The target is zinc D-Ala-D-Ala carboxypeptidase from Bacteroidales.

Target sequence: MTPNFPLAELLRSPTAQFHSVSNLPGMDELNALMDLAVYLLQPLRNAAGCPVTVTSGYRSPQLNKIVNGAKNSQHMKGQAADCTAPCGADRLLDILQSLNIPFDQAILYRKRNFLHLSYNPSNNRRQIIIKK

Starting antibody Fv, with heavy (HC) and light (LC) chains each numbered sequentially: VH: DVQLQESGPSLVKPSQTLSLTCSVTGDSIRRLFWSWIRKFPGNRLEYMGYVDLLGTPYYNPSLKSRISITRDTSKNQYYLDLNSVTTEDTATYYCANYYLDYWGQGTLVTVSA VL: DIVLTQSPATLSVTPGNSVSLSCRASQSVDLELHWYQQKSHESPRLLIKFVLFLESGIPSRFSGSGSGTDFTLSINSVETEDFGMYFCQQSYSEHWTFGGGTKLEIK

Computed backbone of the complex, before any changes:
């Protein structure tokens, strides 16, 4: 998919594996994951200069229910990924803001130290939300 | 609908620089990442590299510092420069988008003294 | 580099019969395997991405299977327009590679 974000990483879910539920996208969600990796995740990883790990990417509707995800979660559309990095989620957000690239949402979870990122080619709002 | 067209010389002498242009037409905002691929005599395909939406190139290690892929987004053009060519660089050269679902028609470049 | 070995090198088939083309990777490429068709005097055409996903406009007689190191492109009831070269390609490693190709020809 991209040098640092293979499809398997975007589909990986220990929770789905534990509950024996499927986490396979449809074609629309696959195409969204490709855009997310190509236009957002990989450019961010390159600028960060350190590994960026996707802890939650695509979520099937069943998986989203299990993790108590939002009813209209962008993860179910293949549009979102939750990311961590050794440099920290705060630093990732600073780097993202310094790039002139499109994104829809960036939600910083400071206490849990991860960054939720989404890409929607029809509506990239560049919305930044900071949570504790 | 996206269309890609390669252009450049069909004959290059050894030790010179091979320079090709890919011209892109149509609406492909999602496919602003462009690749170069070549096909050698004998049907061997080689991925050469790509340039991303920020203009950052990524190259096949076997081509090392001989290759340069650049772009001019105002002209919707992407460029391949391959330095210090030998007869082993004789191939049909294709431009394509990153997803490799849109390809140009290809251009044969012969490297010969 | 990840080497992709395609077999057979040439496959002769009578139209209407079904065929399977093999691609074997030197190490696991997970789901990062794609199939292309190239007819004489044409550019490569993407058929299947990520092993399973049939590209828009490709006939449903084409399908893909496999994972890890062993992959298969299947053509159910070959038609005359299907003759040509078929290549697999991996996007798992930092450096993308293609297989050596299988020529599908009329028997």
């Amino acid at each position: 998919m991209t040098p640092n974000f293979p499809l398997a990483e975007l589909l990986r879910s220990p929770t789905a594996q534990f509950h024996s539920v499927s986490n396979l996208p449809g074609m629309d969600e696959l195409n969204a994951l490709m855009d997310l990796a190509v236009y957002l995740l990989q450019p961010l990883r390159n600028a960060a200069g350190c590994p960026v790990t996707v802890t939650s990417g695509y979520r099937s509707p069943q998986l989203n229910k299990i993790v108590n995800g939002a009813k209209n979660s962008q993860h179910m559309k293949g549009q979102a990924a939750d990311c961590t990095a050794p440099c920290g989620a705060d630093r990732l957000l600073d780097i993202l803001q310094s790039l002139n690239i499109p994104f829809d949402q960036a939600i910083l979870y400071r206490k849990r130290n991860f960054l939720h990122l989404s890409y929607n080619p029809s509506n990239n709002r560049r919305q930044i939300i900071i949570k504790k | 609908d996206v269309q890609l067209q390669e252009s450049g010389p069909s004959l290059v002498k050894p030790s010179q620089t091979l320079s090709l242009t890919c011209s892109v037409t149509g609406d492909s905002i999602r496919r602003l990442f462009w690749s170069w691929i070549r096909k050698f005599p004998g049907n061997r395909l080689e991925y050469m590299g790509y340039v991303d939406l920020l203009g950052t190139p990524y190259y096949n290690p076997s081509l090392k510092s001989r290759i340069s892929i650049t772009r001019d987004t105002s002209k919707n053009q992407y460029y391949l420069d391959l330095n210090s060519v030998t007869t082993e660089d004789t191939a049909t050269y294709y431009c394509a988008n990153y997803y490799l679902d849109y390809w140009g028609q290809g251009t044969l470049v012969t490297v010969s003294a | 580099d990840i080497v992709l070995t395609q077999s057979p090198a040439t496959l002769s088939v009578t139209p209407g019969n079904s065929v399977s083309l093999s691609c074997r990777a030197s190490q696991s490429v997970d789901l990062e395997l794609h199939w292309y068709q190239q007819k004489s005097h044409e550019s490569p055409r993407l058929l299947i991405k990520f092993v399973l996903f049939l590209e828009s406009g490709i006939p449903s007689r084409f399908s893909g299977s496999g994972s890890g190191t062993d992959f298969t492109l299947s053509i159910n009831s070959v038609e005359t327009e299907d003759f040509g070269m078929y290549f697999c390609q991996q996007s798992y490693s930092e450096h993308w590679t293609f297989g050596g190709g299988t020529k599908l020809e009329i028997k």

All structures here are predicted, and every verdict on binding is computed from them rather than measured.

The first design makes two changes in CDR-L1, LC L31I and LC E32R. LC L31 only grazes the target's L7 and L11, while LC E32 hydrogen bonds to the backbone of target M1 and L7 and rests against M1 and P6. The pair is predicted to weaken binding sharply, and no reliable pose emerges. The charge reversal is the likelier culprit, since a carboxylate accepts hydrogen bonds from backbone amines and amides and arginine cannot. The starting sequence remains the working design.

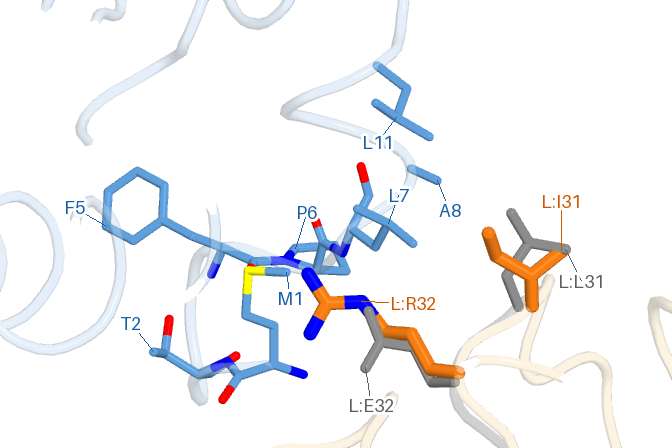
LC E32R and LC L31I, laid onto the earlier pose near target M1, P6, L7 and L11, with old side chains in gray, new ones in orange and target residues in blue. Here and below, any dashes link polar atoms that lie close in one sampled model; the text counts only contacts that most of the models share.

Next come LC F50H and LC S91V. In CDR-L2, LC F50 sits against a hydrophobic patch formed by target M1, L7, L30 and M34. In CDR-L3, LC S91 hydrogen bonds to the backbone of M1. Predicted binding is much weaker, so neither change is kept. The histidine still reaches M1, L7 and L30 but loses M34, and the valine merely brushes M1 and T2. The design probably pays both for a smaller, more polar ring on a greasy surface and for a missing hydroxyl.

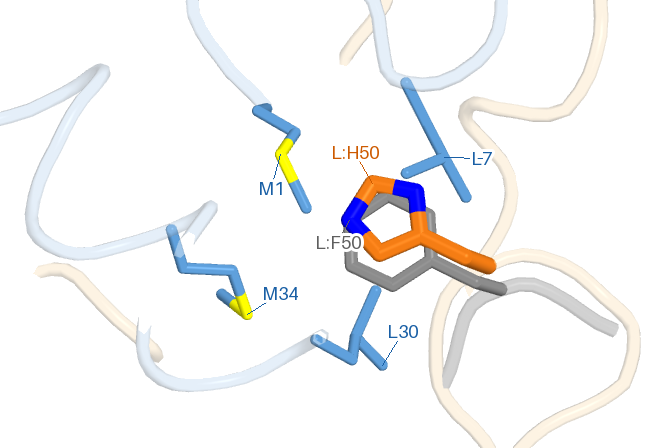
LC F50H beside target M1, L7, L30 and M34.

The third design pairs HC Y99S with LC E32Q. HC Y99, in CDR-H3, lies against M34 and V38 on a target helix and hydrogen bonds to D35. LC E32 is the glutamate that holds the backbone of M1 and L7. This combination is predicted to weaken binding greatly, leaving no dependable model of the complex. Serine is probably too short to do the tyrosine's work, and glutamine keeps the glutamate's shape without its charge. Either could be responsible.

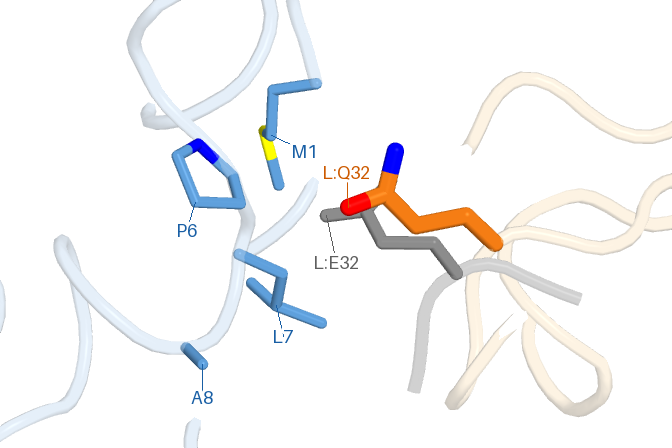
LC E32Q with target M1, P6, L7 and A8.

Another design combines HC R30H, HC D52Q and HC Y99V. HC R30, in CDR-H1, uses its backbone to hydrogen bond to target Y39. HC D52, in CDR-H2, scarcely meets target N46, and HC Y99 spans M34, D35 and V38. Together they are predicted to weaken binding. The new glutamine gains a hydrogen bond to N46, but the histidine has no stable contact, the valine keeps only M34, and HC L53 slips off Y39. The added polar contact apparently cannot make up for the looser hold on the helix.

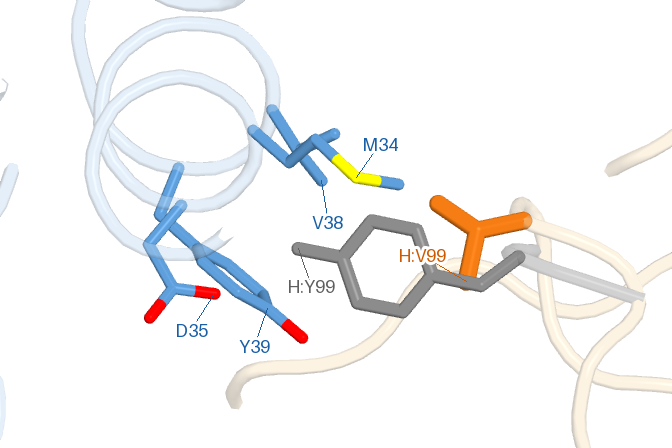
HC Y99V next to target M34, D35, V38 and Y39.

The fifth design tries HC L32M, HC Y50F and HC Y98F. HC L32 and HC Y50 make only glancing contact, with target Y39 and P3 respectively. HC Y98, in CDR-H3, leans on T2 and V38 and hydrogen bonds to the backbone of M1. The prediction is a large loss of binding.

The methionine stays marginal and HC F50 has no lasting contact. HC F98 still meets T2 and V38, but without a hydroxyl it cannot bond to M1, which may explain much of the loss. Elsewhere LC F53 picks up target G26, while HC F33 loses Y39 and the framework residue LC K49 loses M34.

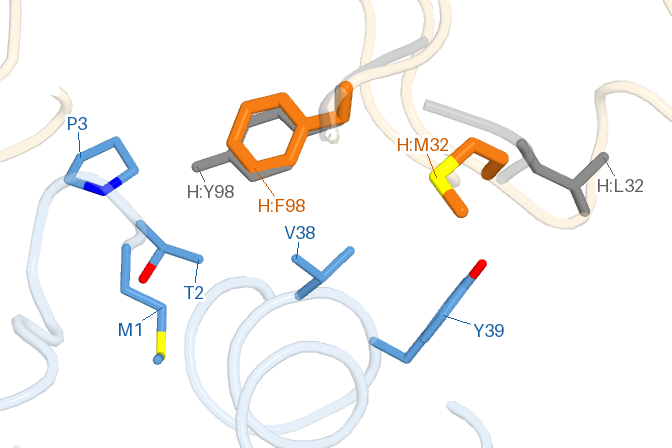
HC Y98F and HC L32M with target M1, T2, V38 and Y39.

HC R30H returns, now with HC Y58A and HC Y98E. The original residues each make a hydrogen bond: HC R30 to target Y39, HC Y58 in CDR-H2 to N46, and HC Y98 to the backbone of M1. These changes are predicted to weaken binding severely.

All of those bonds disappear, and the glutamate touches only V38. HC Y50 finds target P3, Q42 and N46, but HC F33 leaves Y39 and LC K49 leaves L30 and M34. As in the fourth design, new contacts near N46 seem a poor trade for those along the helix.

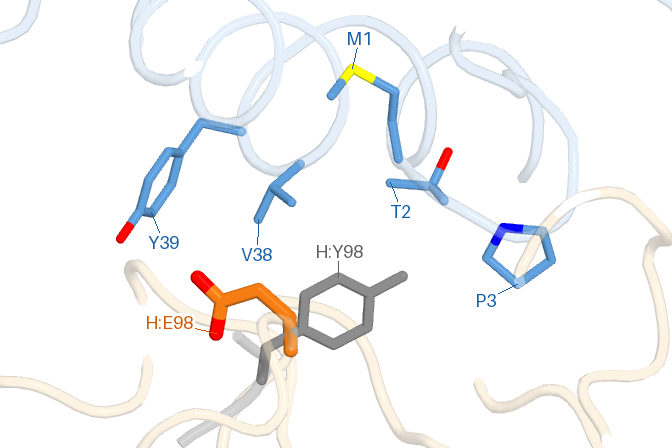
HC Y98E near target M1, T2 and V38.

The seventh design brings together HC R30L, HC Y99Q and LC F50G. These replace the residue whose backbone bonds to target Y39, the tyrosine over M34, D35 and V38, and the phenylalanine on the patch around L7 and L30. Computed binding falls steeply, and the antibody has no convincing placement. Both aromatic rings that meet M34 are gone, and glycine leaves no side chain at all, so lost hydrophobic packing is a plausible cause.

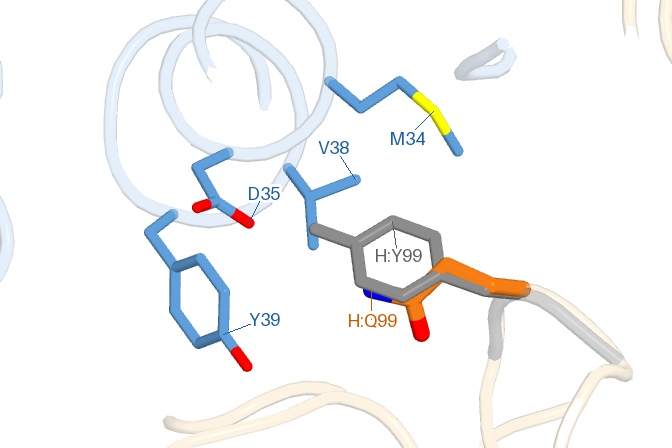
HC Y99Q, laid onto the earlier pose beside target M34, D35, V38 and Y39.

The following design carries HC Y50W, HC Y99F and LC F50L. HC Y50 just skims target P3, whereas HC Y99 and LC F50 both press on M34, with the tyrosine also bonding to D35. The set is predicted to weaken binding by a wide margin, again without a trustworthy pose. Hydrophobic character alone seems insufficient. Phenylalanine cannot bond to D35, leucine lacks a broad flat face, and tryptophan may crowd its neighbors, though the three effects cannot be separated.

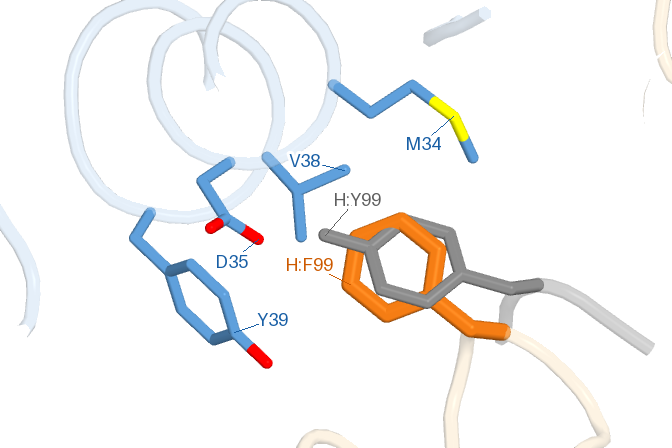
HC Y99F with target M34, D35, V38 and Y39.

The ninth design uses HC R30Y, HC L53I and LC F53L. HC R30 makes its backbone bond to target Y39, HC L53 in CDR-H2 nestles against Y39 and I101, and LC F53 in CDR-L2 covers M27 and L30. Binding is predicted to weaken, and the working design is still the starting one.

The isoleucine actually extends its contacts to target P43 and P102, the leucine keeps M27 and L30, and HC Y99 gains a bond to the backbone of D35. However, HC Y30 hardly touches Y39, and LC K49 loses M34. Those losses may outweigh the gains, but the contacts give no clear explanation.

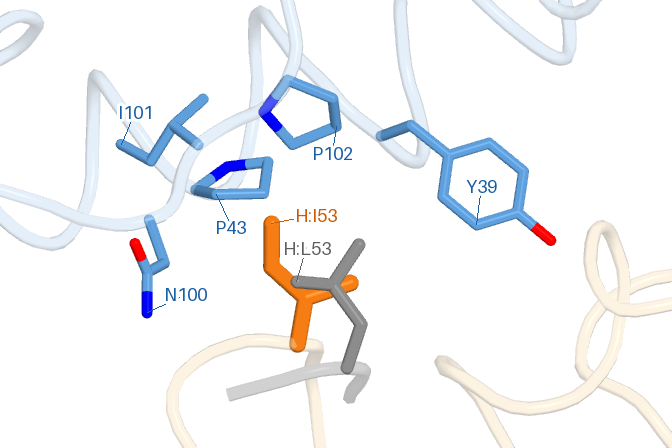
HC L53I among target Y39, P43, I101 and P102.

Then come HC F33Y, LC E32D and LC F50L. HC F33, in CDR-H1, rests on target V38 and Y39. LC E32 bonds to the backbone of M1 and L7, and LC F50 covers the adjoining hydrophobic patch. The modelled result is far weaker binding, with no settled pose. LC F50L has now appeared in two such designs, which casts suspicion on it, although the added hydroxyl or the shorter acid could also contribute.

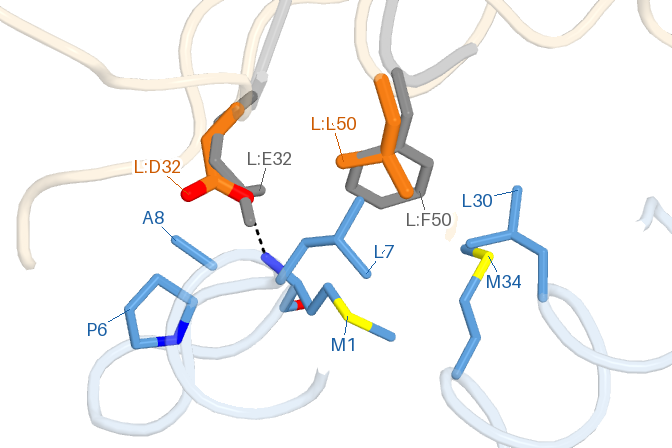
LC F50L and LC E32D with target M1, P6, L7, L30 and M34.

The eleventh design makes the changes HC L32R and LC D30E. HC L32 is at the fringe of target Y39, and LC D30, in CDR-L1, touches A8. This pair is predicted to strengthen binding, and both changes enter the working design. The arginine stays at the fringe, the glutamate still meets A8, and LC E94 in CDR-L3 now lies against target P3. The longer acid may sit more comfortably on A8, but such modest differences do not really explain the gain.

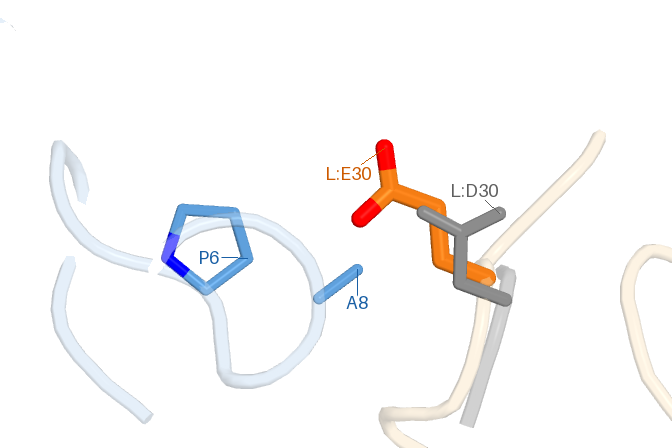
LC D30E beside target P6 and A8.

On that background, the next design adds HC Y99M, LC F53V and LC E94W. HC Y99 still holds target M34, D35 and V38, LC F53 now covers P25 as well as M27 and L30, and LC E94 has its contact with P3. The changes are predicted to weaken binding drastically and are dropped. With no credible pose, the cause is uncertain. Methionine offers neither the ring nor the hydroxyl of tyrosine, valine has little reach, and tryptophan adds considerable bulk.

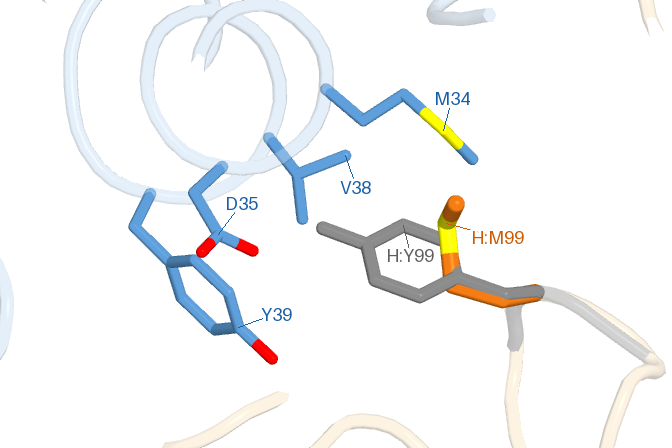
HC Y99M, laid onto the earlier pose near target M34, D35, V38 and Y39.

The thirteenth design combines HC L53F, LC E32D and LC F53Y. In the working design, HC L53 touches target Y39. LC E32 bonds to the backbone of M1 and L7 and contacts P6, while LC F53 lies over P25, M27 and L30. The trio is predicted to strengthen binding and becomes the working design.

HC F53 spreads across Y39, P43 and P102, and prolines are good partners for an aromatic face. LC Y53 keeps the old ring's contacts, adds G26 and hydrogen bonds to the backbone of P25. LC D32 gives up packing against M1 but keeps the backbone bonds. The larger side chains plausibly help, though no change is tested alone. Aspartate is evidently tolerated here, which points toward the other changes in the tenth design.

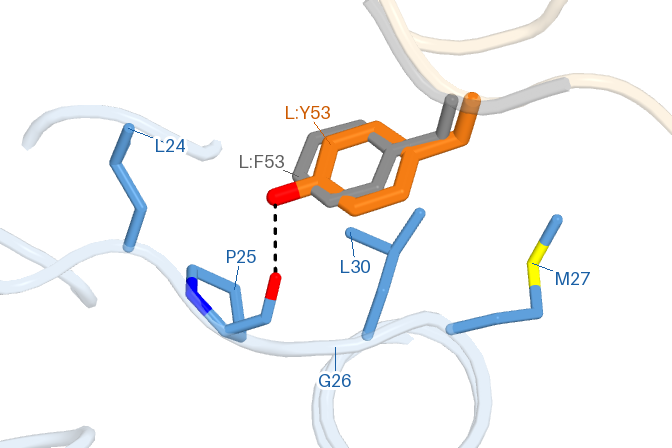
LC F53Y with target P25, G26, M27 and L30.

The next design restores three original residues through HC F53L, LC E30D and LC D32E. Beforehand, HC F53 covers target Y39, P43 and P102, LC E30 touches A8, and LC D32 bonds to M1 and L7. Reverting them is predicted to weaken binding, so the working design stands.

The leucine keeps only Y39, the aspartate barely reaches A8, and LC Y92 loses target P6. LC E32 regains its packing on M1 and HC Y99 adds a bond to the backbone of M34, apparently without compensating. Since LC Y53 is still present, at least one of the three replaced residues seems to matter in its own right.

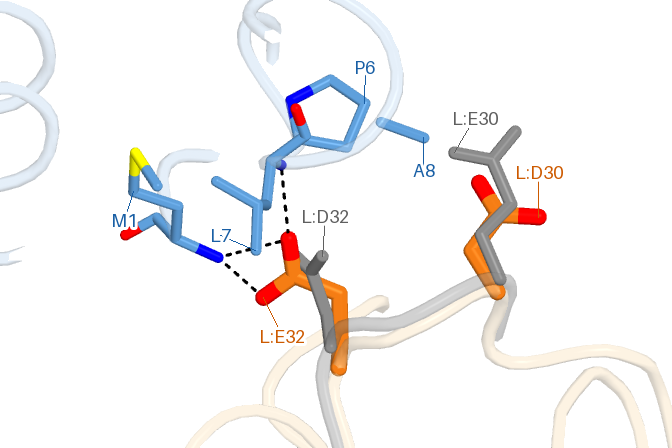
LC D32E and LC E30D near target M1, P6, L7 and A8.

A further design introduces HC F33L, HC P57T and LC E94D. HC F33 sits on target V38 and Y39, HC P57 in CDR-H2 has no consistent contact, and LC E94 touches P3. Predicted binding strengthens, and all three changes are carried forward.

The leucine keeps V38 and Y39, the threonine stays clear of the target, and the aspartate only brushes P3. HC L54 gains target I101, while HC F53 loses P102. A smaller side chain against the helix, or the removal of a proline, may let CDR-H2 settle differently, but the contacts leave the reason open.

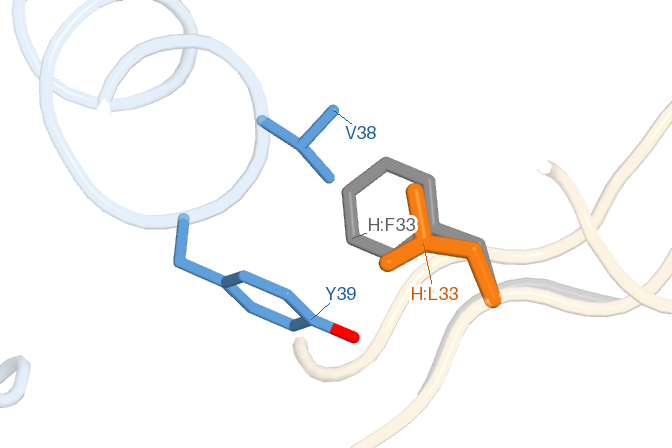
HC F33L against target V38 and Y39.

This is the best design overall, with a confidently modelled interface and much stronger predicted binding than the start. It carries HC L32R, F33L, L53F and P57T, along with LC D30E, E32D, F53Y and E94D.

Final sequence: VH: DVQLQESGPSLVKPSQTLSLTCSVTGDSIRRRLWSWIRKFPGNRLEYMGYVDFLGTTYYNPSLKSRISITRDTSKNQYYLDLNSVTTEDTATYYCANYYLDYWGQGTLVTVSA VL: DIVLTQSPATLSVTPGNSVSLSCRASQSVELDLHWYQQKSHESPRLLIKFVLYLESGIPSRFSGSGSGTDFTLSINSVETEDFGMYFCQQSYSDHWTFGGGTKLEIK

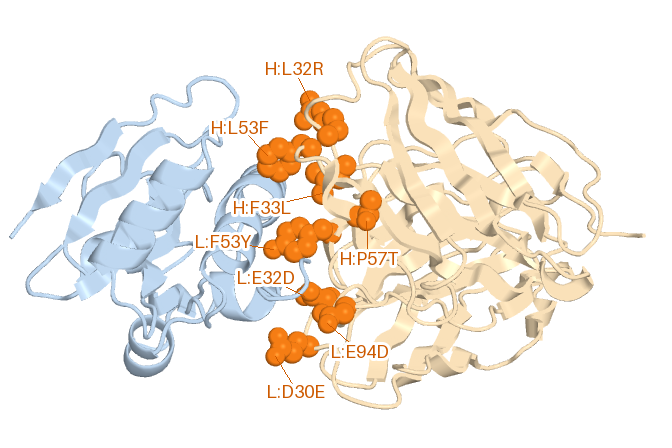
The whole final complex, with the target in pale blue, the antibody in pale orange and side chains that differ from the start as orange spheres.

For this target, the predictions favor a binder that grips the start of the chain with hydrogen bonds and covers the neighboring helices with hydrophobic side chains. The backbone of target M1 is held by the hydroxyls of HC Y98 and LC S91 and by an acid at LC position 32, which also bonds to L7. On the helices, LC F50 covers L7, L30 and M34, HC Y99 covers M34 and V38 while bonding to D35, and LC K49 lies along M27, L30 and M34 while bonding to N31.

The edges allow more variation. The favored combination has a tyrosine at LC position 53 reaching the backbone of target P25, and a glutamate at LC position 30 against A8. It also has a phenylalanine at HC position 53 over Y39, P43 and I101, and leucines at HC positions 33 and 54 against V38 and I101 respectively.

The predictions argue against removing the acid at LC position 32, stripping the hydroxyls that hold M1, or replacing HC Y99 or LC F50, even with similar residues. Every design that replaces HC R30 also fares worse, and extra bonds near target N46 do not offset losses along the helix. Because the changes always come in groups, these preferences are firmer for the combinations than for any single residue.